# A minibinder against a YdhG-like protein

The starting design is a 68-residue helical minibinder set against a YdhG-like domain-containing protein from Parvibaculaceae. Nothing here is measured at the bench: the structures and all effects on binding are a model's predictions.

Target, possibly one domain of the protein: MGQQDISIESVMAEYPPKLRPTINKLRKLVREVAKSNADVGELVETLKWGQPSFLPKGPRIGTTVRMDAVSKDPVRVALYFHCQTTLVETFRELYSDTLNFEGNRAIVLDVSRPLPEAELRHCIEMALTYHKAKRTKAA

Starting design: QKRPLSEATAQRFLEVAARSSDPGRKRWLGYSLIAFSGSAATRAFMRENARIFDLSPDEVEERLRRAR

In silico complex, binder last:
């Protein structure tokens, strides 16, 4: 038999045990947001550079939401967003008092603290509808 | 579940939208506010401020309907 394919479950098993519950919670949040907003449609989870990555299947709906443990940090995980979007710029303008950011690409979370779920759900929804929400209805 | 719309949150969305020169970004902000909270307060706020979010009254009503 050839090499086993790398799966999302095998990536999850490699995260430090203290970070794994939060990463799974983030994956669940992304799926819940997609289910709650019909404009997202079918959601596809893949691995990008060994990181769980979510994208709506349809053309020009949204943009990628990716997550990972912060390297060499026992208590931090991050949500990553495409750096060419205005997502993190906008999140910073909306949530500078409640969320922590890194550069123009990441929301950074401390797993020892309660997750700011309402803010995270909103940020995820903005990413998953990024393109569709900008369009007007066809006349 | 719909979330309550605080005055501070609504004002923050409005300020960001008003500063933007990009009509698509304005619409995206208005859409996201509706998705964030579909309450009666959100309905009134969006109807009052549709132009700031580059949305027609009909577009606001359609997005509010889809968010239910």
């Amino acid at each position: 038999m050839g090499q086993q394919d790398i799966s999302i479950e095998s990536v999850m098993a490699e995260y430090p045990p203290k970070l794994r519950p939060t990463i799974n919670k983030l994956r669940k949040l992304v799926r819940e947001v997609a289910k709650s907003n019909a404009d997202v449609g079918e959601l596809v989870e893949t691995l990008k550079w060994g990181q769980p990555s979510f994208l709506p299947k349809g053309p020009r709906i949204g943009t990628t939401v990716r997550m990972d443990a912060v390297s060499k940090d026992p208590v931090r995980v991050a949500l990553y967003f495409h750096c060419q979007t205005t997502l993190v710029e906008t999140f910073r303008e909306l949530y500078s008092d409640t969320l922590n950011f890194e550069g123009n690409r990441a929301i950074v979370l401390d797993v020892s603290r309660p997750l700011p779920e309402a803010e995270l759900r909103h940020c995820i929804e903005m990413a998953l509808t990024y393109h569709k929400a900008k369009r007007t209805k066809a006349a | 579940q719909k979330r309550p719309l605080s005055e501070a949150t609504a004002q923050r969305f409005l300020e960001v939208a008003a500063r933007s020169s990009d009509p698509g970004r304005k619409r995206w902000l208005g859409y996201s506010l509706i998705a964030f909270s579909g309450s009666a307060a959100t309905r009134a706020f969006m109807r009052e401020n549709a132009r700031i979010f580059d949305l027609s009254p009909d577009e606001v009503e359609e997005r509010l309907r889809r968010a239910r």

The binder's helix 1 lies along the target's E93 and L94. Helix 2 crosses the helical surface beside them, with W28 among the target's L87, T90, M126, Y130, A133 and K134. From helix 4, the binder's R63 and R66 reach the target's R135 backbone and D39, respectively. Each variant is built on, and compared with, the best design so far, called the template.

## Along helix 2

The first variant changes A to K at position 35 and F to I at position 36, and the modelled interface improves. The binder's A35 only grazes the target's N37 and E125, whereas lysine is long enough to lie against both, bringing positive charge to an acidic neighbourhood. Isoleucine keeps the phenylalanine's contact with the target's H122. Either mutation could be responsible, and both enter the template.

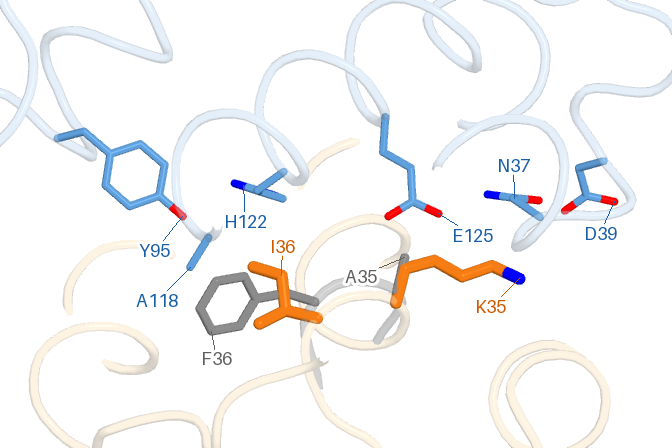
A to K at position 35 and F to I at position 36 near the target's N37, E125 and H122, with old side chains gray, new ones orange and target residues blue. Only one of the repeated predictions is pictured each time, with dashes for its possible hydrogen bonds; the text counts only contacts that most of the models share.

Combining G to A at position 24 with Y to F at position 31 is predicted to impair binding severely. The variant cannot be placed reliably on the target. Phenylalanine lacks the hydroxyl with which the binder's Y31 hydrogen-bonds to the target's N37 and D39, while alanine adds a methyl where glycine skims the target's K134. Their effects cannot be separated.

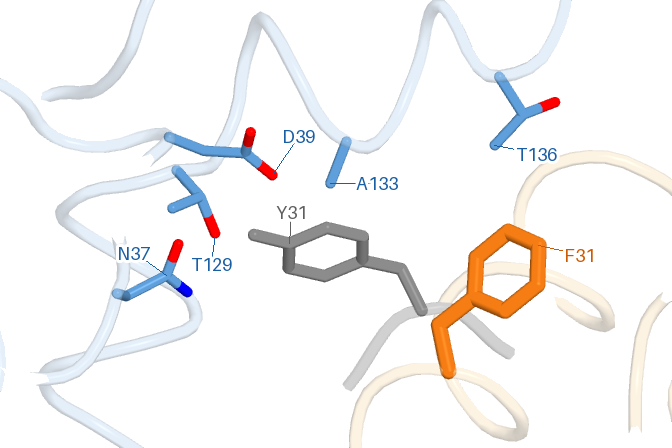
Y to F at position 31, with the target's N37, D39, T129 and A133.

On its own, S to T at position 32 is expected to reduce affinity. Serine rests against the target's H122 and M126; threonine keeps M126 and hydrogen-bonds to H122. Elsewhere, the binder's E59 loses touch with the target's T136. These small shifts do not clearly explain the result.

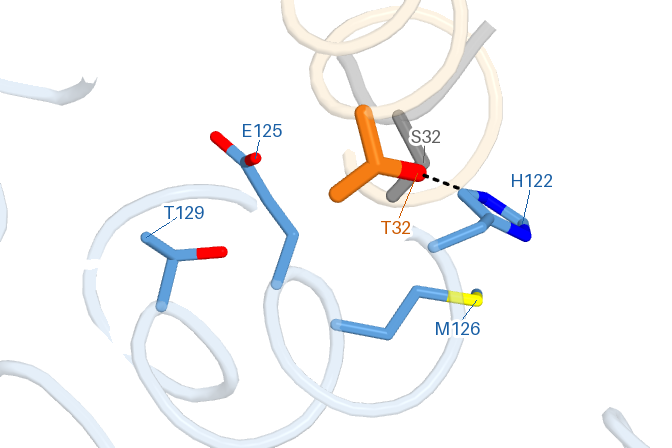
S to T at position 32, with the target's H122 and M126.

With Y to R at position 31 and I to M at position 36, the modelled interface deteriorates. Methionine still meets the target's H122. Arginine gives up the tyrosine's hydrogen bonds to the target's N37 and D39 and bonds instead to the backbone of A133 and R135. The binder's R66 also loses its salt bridge to the target's D39, so the new bonds may not repay what is lost.

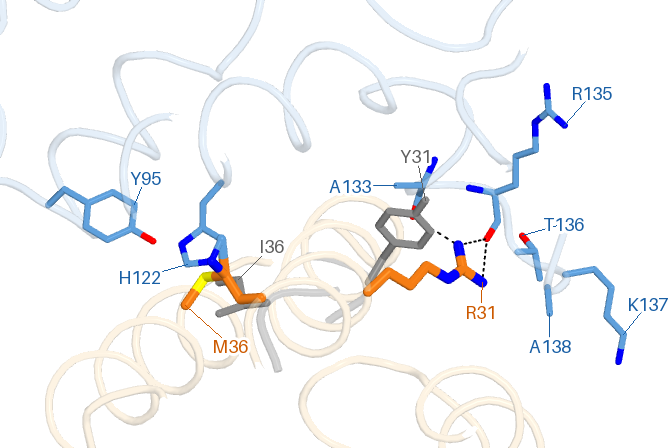
Y to R at position 31 and I to M at position 36, with the target's H122, A133 and R135.

## The polar rim and its neighbours

A variant carrying R to N at position 3 and R to T at position 25 is predicted to bind far more weakly. No dependable pose emerges. In the template, the binder's R3 pairs with the target's E119, and its R25 pairs with E93 while hydrogen-bonding to T90. Short, neutral replacements can form neither salt bridge.

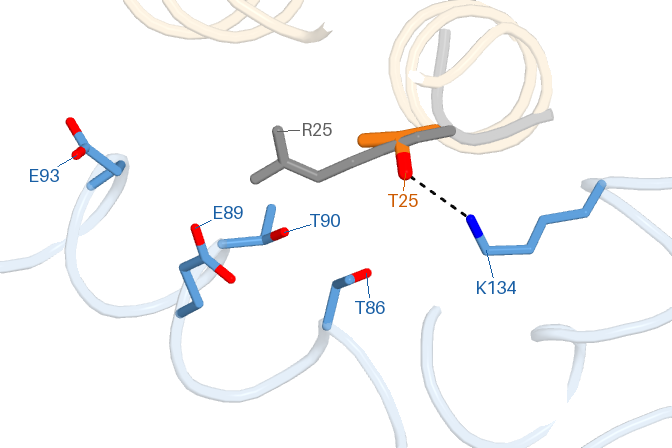
R to T at position 25, with the target's T90 and E93.

Next come R to K at position 12 and I to V at position 36, which together are expected to lower affinity. Lysine keeps the arginine's contact with the target's L94 and adds a salt bridge to D97, and valine still touches the target's H122. The contacts offer no clear reason for the decline.

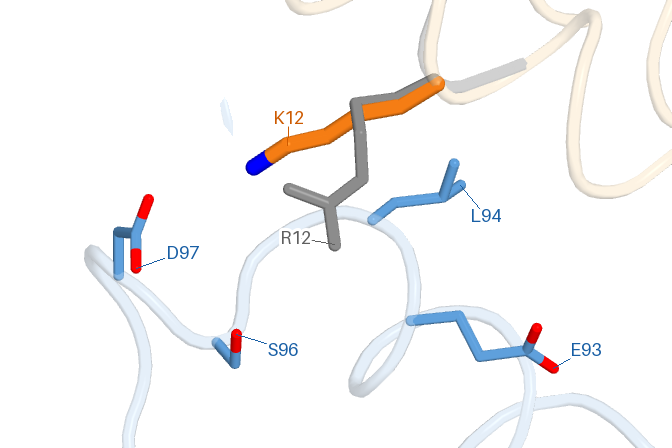
R to K at position 12, with the target's L94 and D97.

Changing Y to W at position 31 and R to H at position 63 makes the modelled interface deteriorate sharply. The binder's position becomes uncertain. Tryptophan may be too bulky for the tyrosine's place by the target's D39, T129 and A133, and histidine may be too short to reach the target's backbone at A133 and R135 as arginine does.

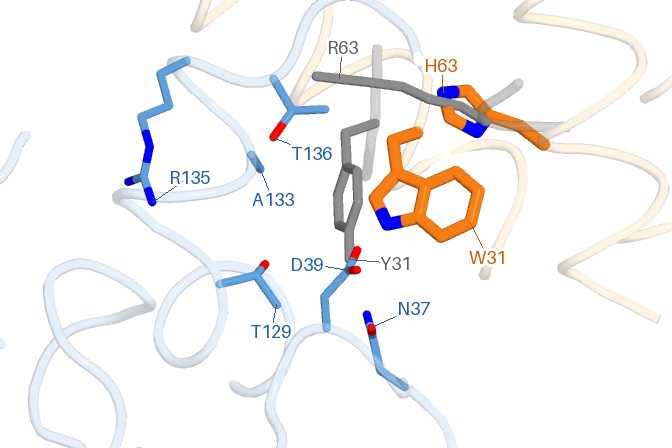
Y to W at position 31 and R to H at position 63, with the target's D39, A133 and R135.

V to I at position 16, together with R to D at position 27, is predicted to impair binding greatly. Again there is no trustworthy pose. The first mutation adds a little bulk against the target's E93. The second removes an arginine that lies along the target's K134 and T136 and hydrogen-bonds to the K134 backbone. Aspartate cannot donate that bond, making it the likelier, though unproven, cause.

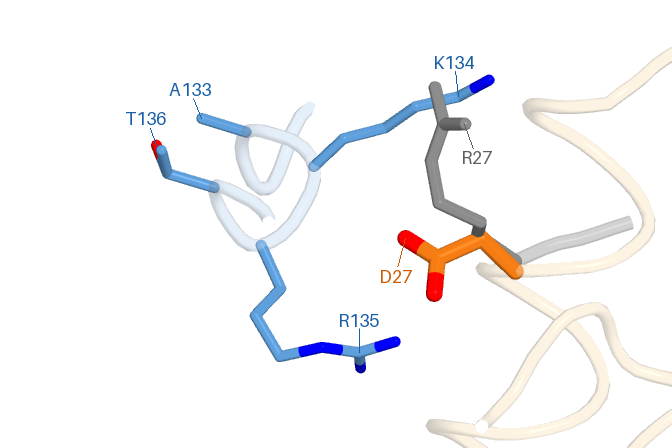
R to D at position 27, with the target's K134 and T136.

## The middle of the interface

The variant with Y to V at position 31 and S to T at position 32 is predicted to bind more tightly. Valine keeps only the tyrosine's contact with the target's A133, and threonine rests on the target's M126. Since T32 alone is unfavourable in this same template, valine appears to make the difference, at least beside threonine. A compact nonpolar group may suit A133, and the tyrosine's hydrogen bonds prove dispensable here. Both mutations are carried forward.

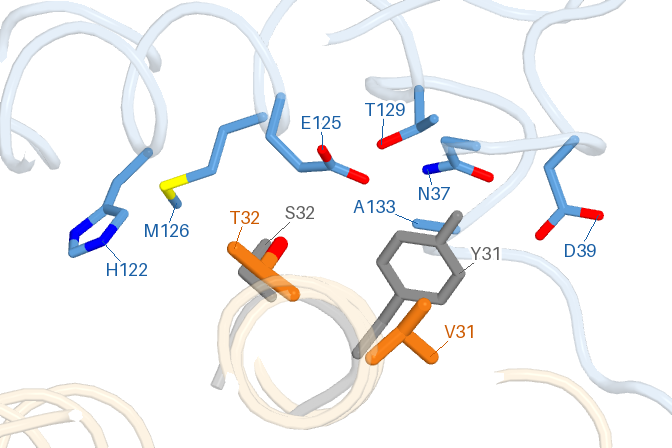
Y to V at position 31 and S to T at position 32, with the target's M126 and A133.

Introducing R to F at position 25 and W to L at position 28 is expected to reduce affinity steeply. Phenylalanine touches the target's T90 but forfeits the hydrogen bond to it and the salt bridge to E93. Leucine retains the target's M126, Y130 and K134, but loses L87, T90, A133 and the tryptophan's hydrogen bond to the M126 backbone. This pair alone cannot show which loss matters more.

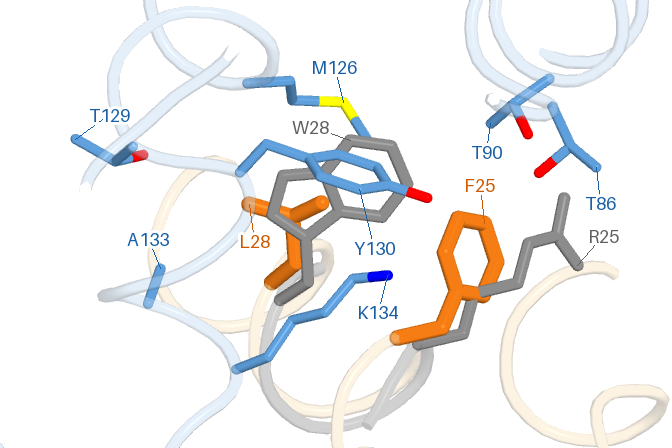
R to F at position 25 and W to L at position 28, with the target's T90, M126 and Y130.

Under R to S at position 25 and K to T at position 35, the modelled interface deteriorates badly. Serine hydrogen-bonds to the target's K134 in place of T90 and E93. Threonine keeps the target's E125 but loses N37 and the lysine's salt bridge to D39. Removing positive charge opposite these acidic residues is a plausible cause.

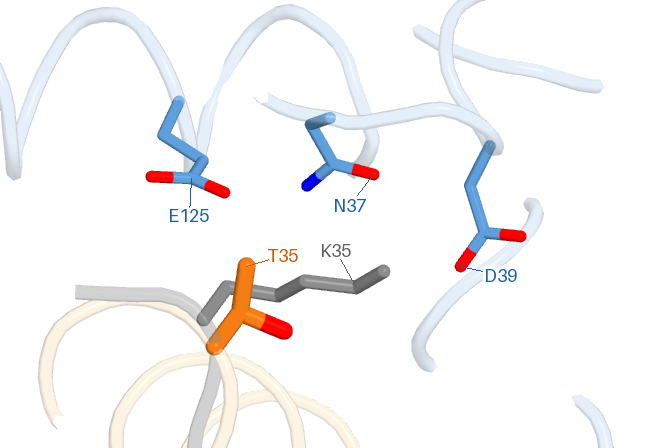
K to T at position 35, with the target's N37, D39 and E125.

R to A at position 12 plus W to E at position 28 is predicted to weaken binding drastically. The variant finds no convincing placement. Alanine shortens a side chain that leans on the target's L94, and glutamate would put a charge into the largely nonpolar pocket around the target's M126 and Y130, which is usually costly.

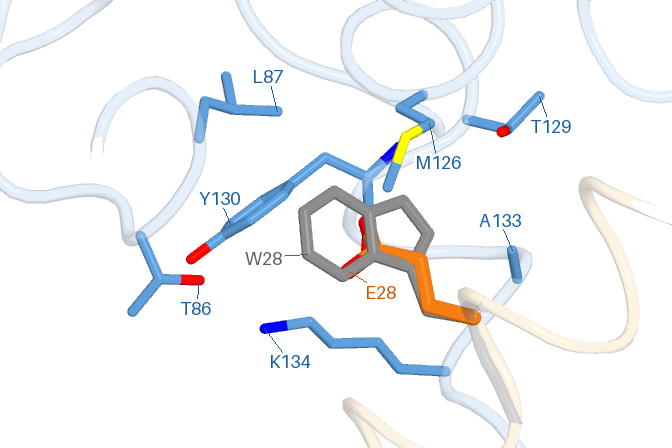
W to E at position 28, laid onto the earlier design's pose, with the target's L87, M126 and Y130.

The single mutation W to Y at position 28 is also expected to cause a large drop in affinity. With no reliable pose, the reason is conjecture: tyrosine's rigid ring and polar tip may fit the pocket poorly, and it lacks the indole NH suited to bonding with the target's M126 backbone.

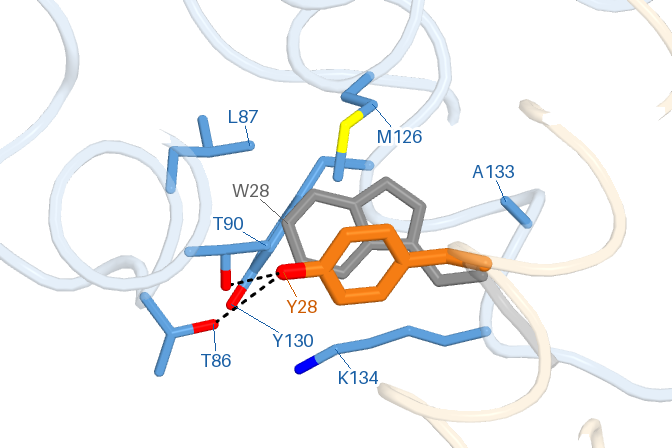
W to Y at position 28, with the target's L87, M126 and Y130.

## Helices 3 and 4

Pairing R to D at position 27 with E to W at position 59, in helix 4, is predicted to impair binding heavily. The pose is unresolved. The binder again loses the arginine that bonds to the target's K134 backbone, while a large ring replaces a glutamate that just brushes the target's R135 and K137. Both variants with D27 fare poorly, but neither isolates it.

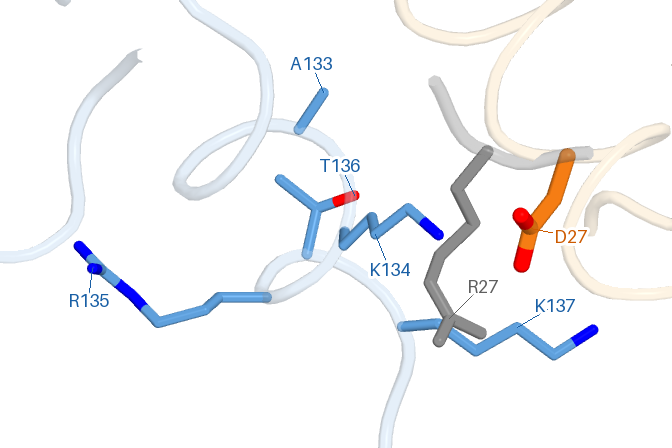
R to D at position 27, with the target's K134, R135 and T136.

With A to R at position 50, in helix 3, the modelled interface improves. Neither residue makes a lasting contact with the target. The binder's K35 gains a hydrogen bond to the backbone of the target's S36, so the effect may be indirect, but the contacts do not establish how. R50 joins the template.

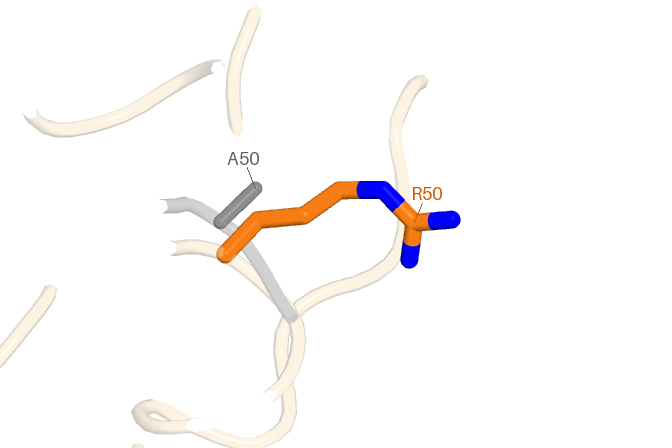
A to R at position 50, with no target residue close enough to be drawn.

## The pocket and its flanks

Made alone, W to L at position 28 leaves predicted binding about the same, and the template keeps its tryptophan. Leucine holds only the target's M126 and Y130, but the binder's L29 now meets the target's T90 and L94, and its R27 settles against K134, perhaps compensating. This points to the loss of R25 as the main problem in the earlier variant with L28, although the template has since changed.

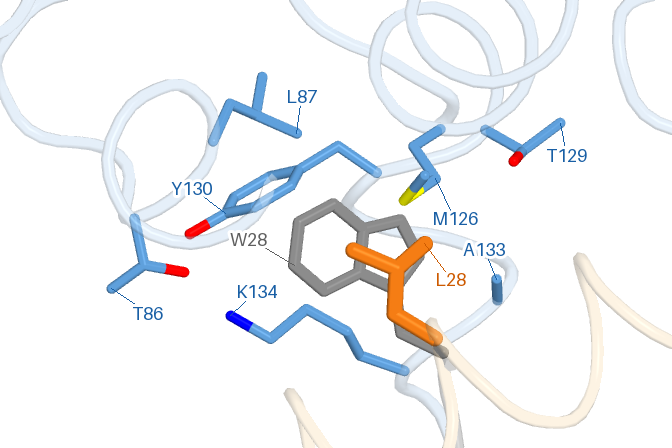
W to L at position 28, with the target's L87, M126 and Y130.

W to L at position 28 with G to S at position 38 likewise has little expected effect on affinity, and neither is kept. Position 38 lies in a loop and has no stable target contact with either residue. Leucine again sits on the target's M126 and Y130, while the binder's L29 reaches T90 and its R25 gains a salt bridge to E89.

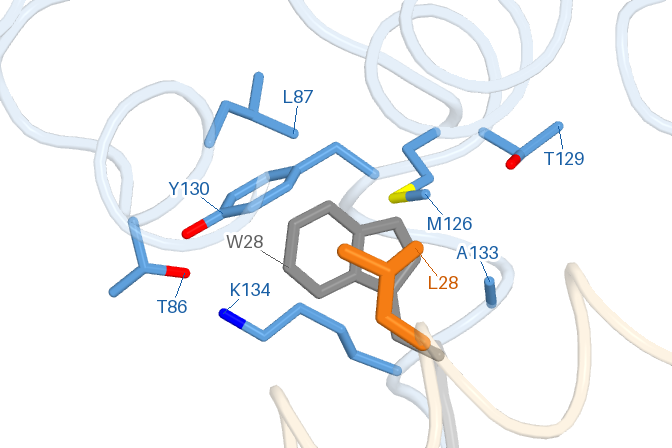
W to L at position 28, with the target's M126, Y130 and K134.

Given G to Y at position 24 and R to W at position 27, the binder is predicted to bind much more weakly. It has no well-defined pose. The arginine that bonds to the target's K134 backbone is gone, and two large rings may crowd a spot that glycine leaves open.

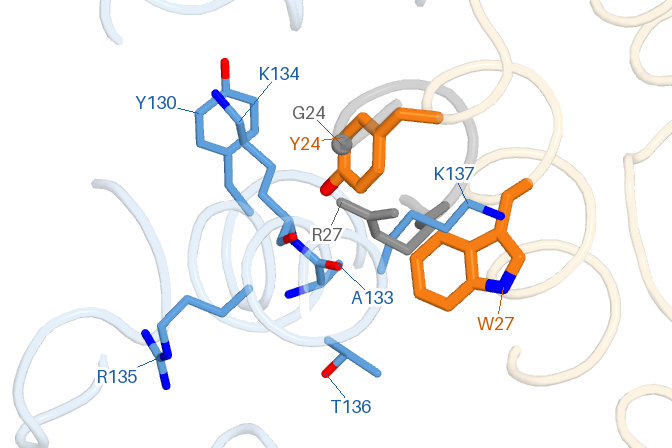
G to Y at position 24 and R to W at position 27, with the target's K134 and R135.

In helix 1, R to F at position 12 and F to Y at position 13 make the modelled interface deteriorate greatly. Both original residues rest on the target's L94, and R12 also bonds to the E93 backbone. The variant adopts a different pose, with F12 against the target's E117, A118 and R121, and Y13 touching A118 and hydrogen-bonding to Y95. These contacts apparently do not make up for the original arrangement.

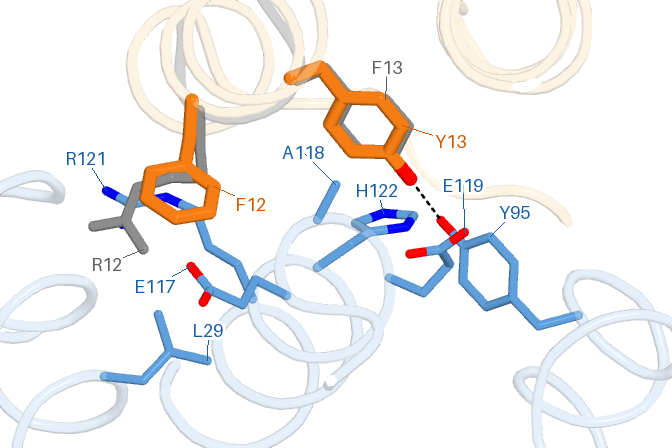
R to F at position 12 and F to Y at position 13, with the old binder laid onto the new pose near the target's Y95, E117, A118 and R121.

## What the target wants

The best design carries V31, T32, K35, I36 and R50. Its modelled interface is confident and greatly improved over the start.

Final design: QKRPLSEATAQRFLEVAARSSDPGRKRWLGVTLIKISGSAATRAFMRENRRIFDLSPDEVEERLRRAR

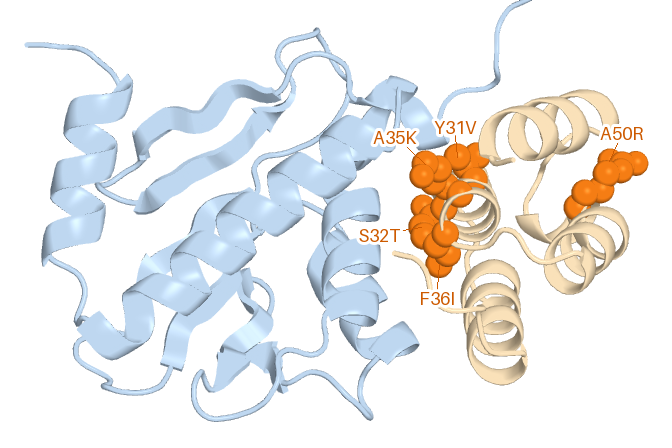
The final complex, with the target pale blue, the binder pale orange and the side chains that differ from the start as orange spheres.

The predictions favour a hydrophobic residue at binder position 28, against the target's M126 and Y130: tryptophan, or leucine about equally. Around it, they favour valine at 31 against the target's A133, accompanied by threonine at 32 on M126, and isoleucine at 36 against H122. Helix 1 covers the target's L94 with R12, F13 and V16.

At the rim, they favour long, basic side chains on the binder: R19 and R25 facing the target's E93, R27 at the K134 backbone, K35 beside N37 and E125, and R63 and R66 at D39. Most of these preferences rest on paired mutations or on contacts alone. Arginine at 50 helps without a steady contact of its own.

The predictions argue against tyrosine at 28 and, less certainly because other mutations came along, against glutamate there, replacing R25 or R27, enlarging G24, putting phenylalanine, tryptophan or arginine at 31, and introducing F12 with Y13.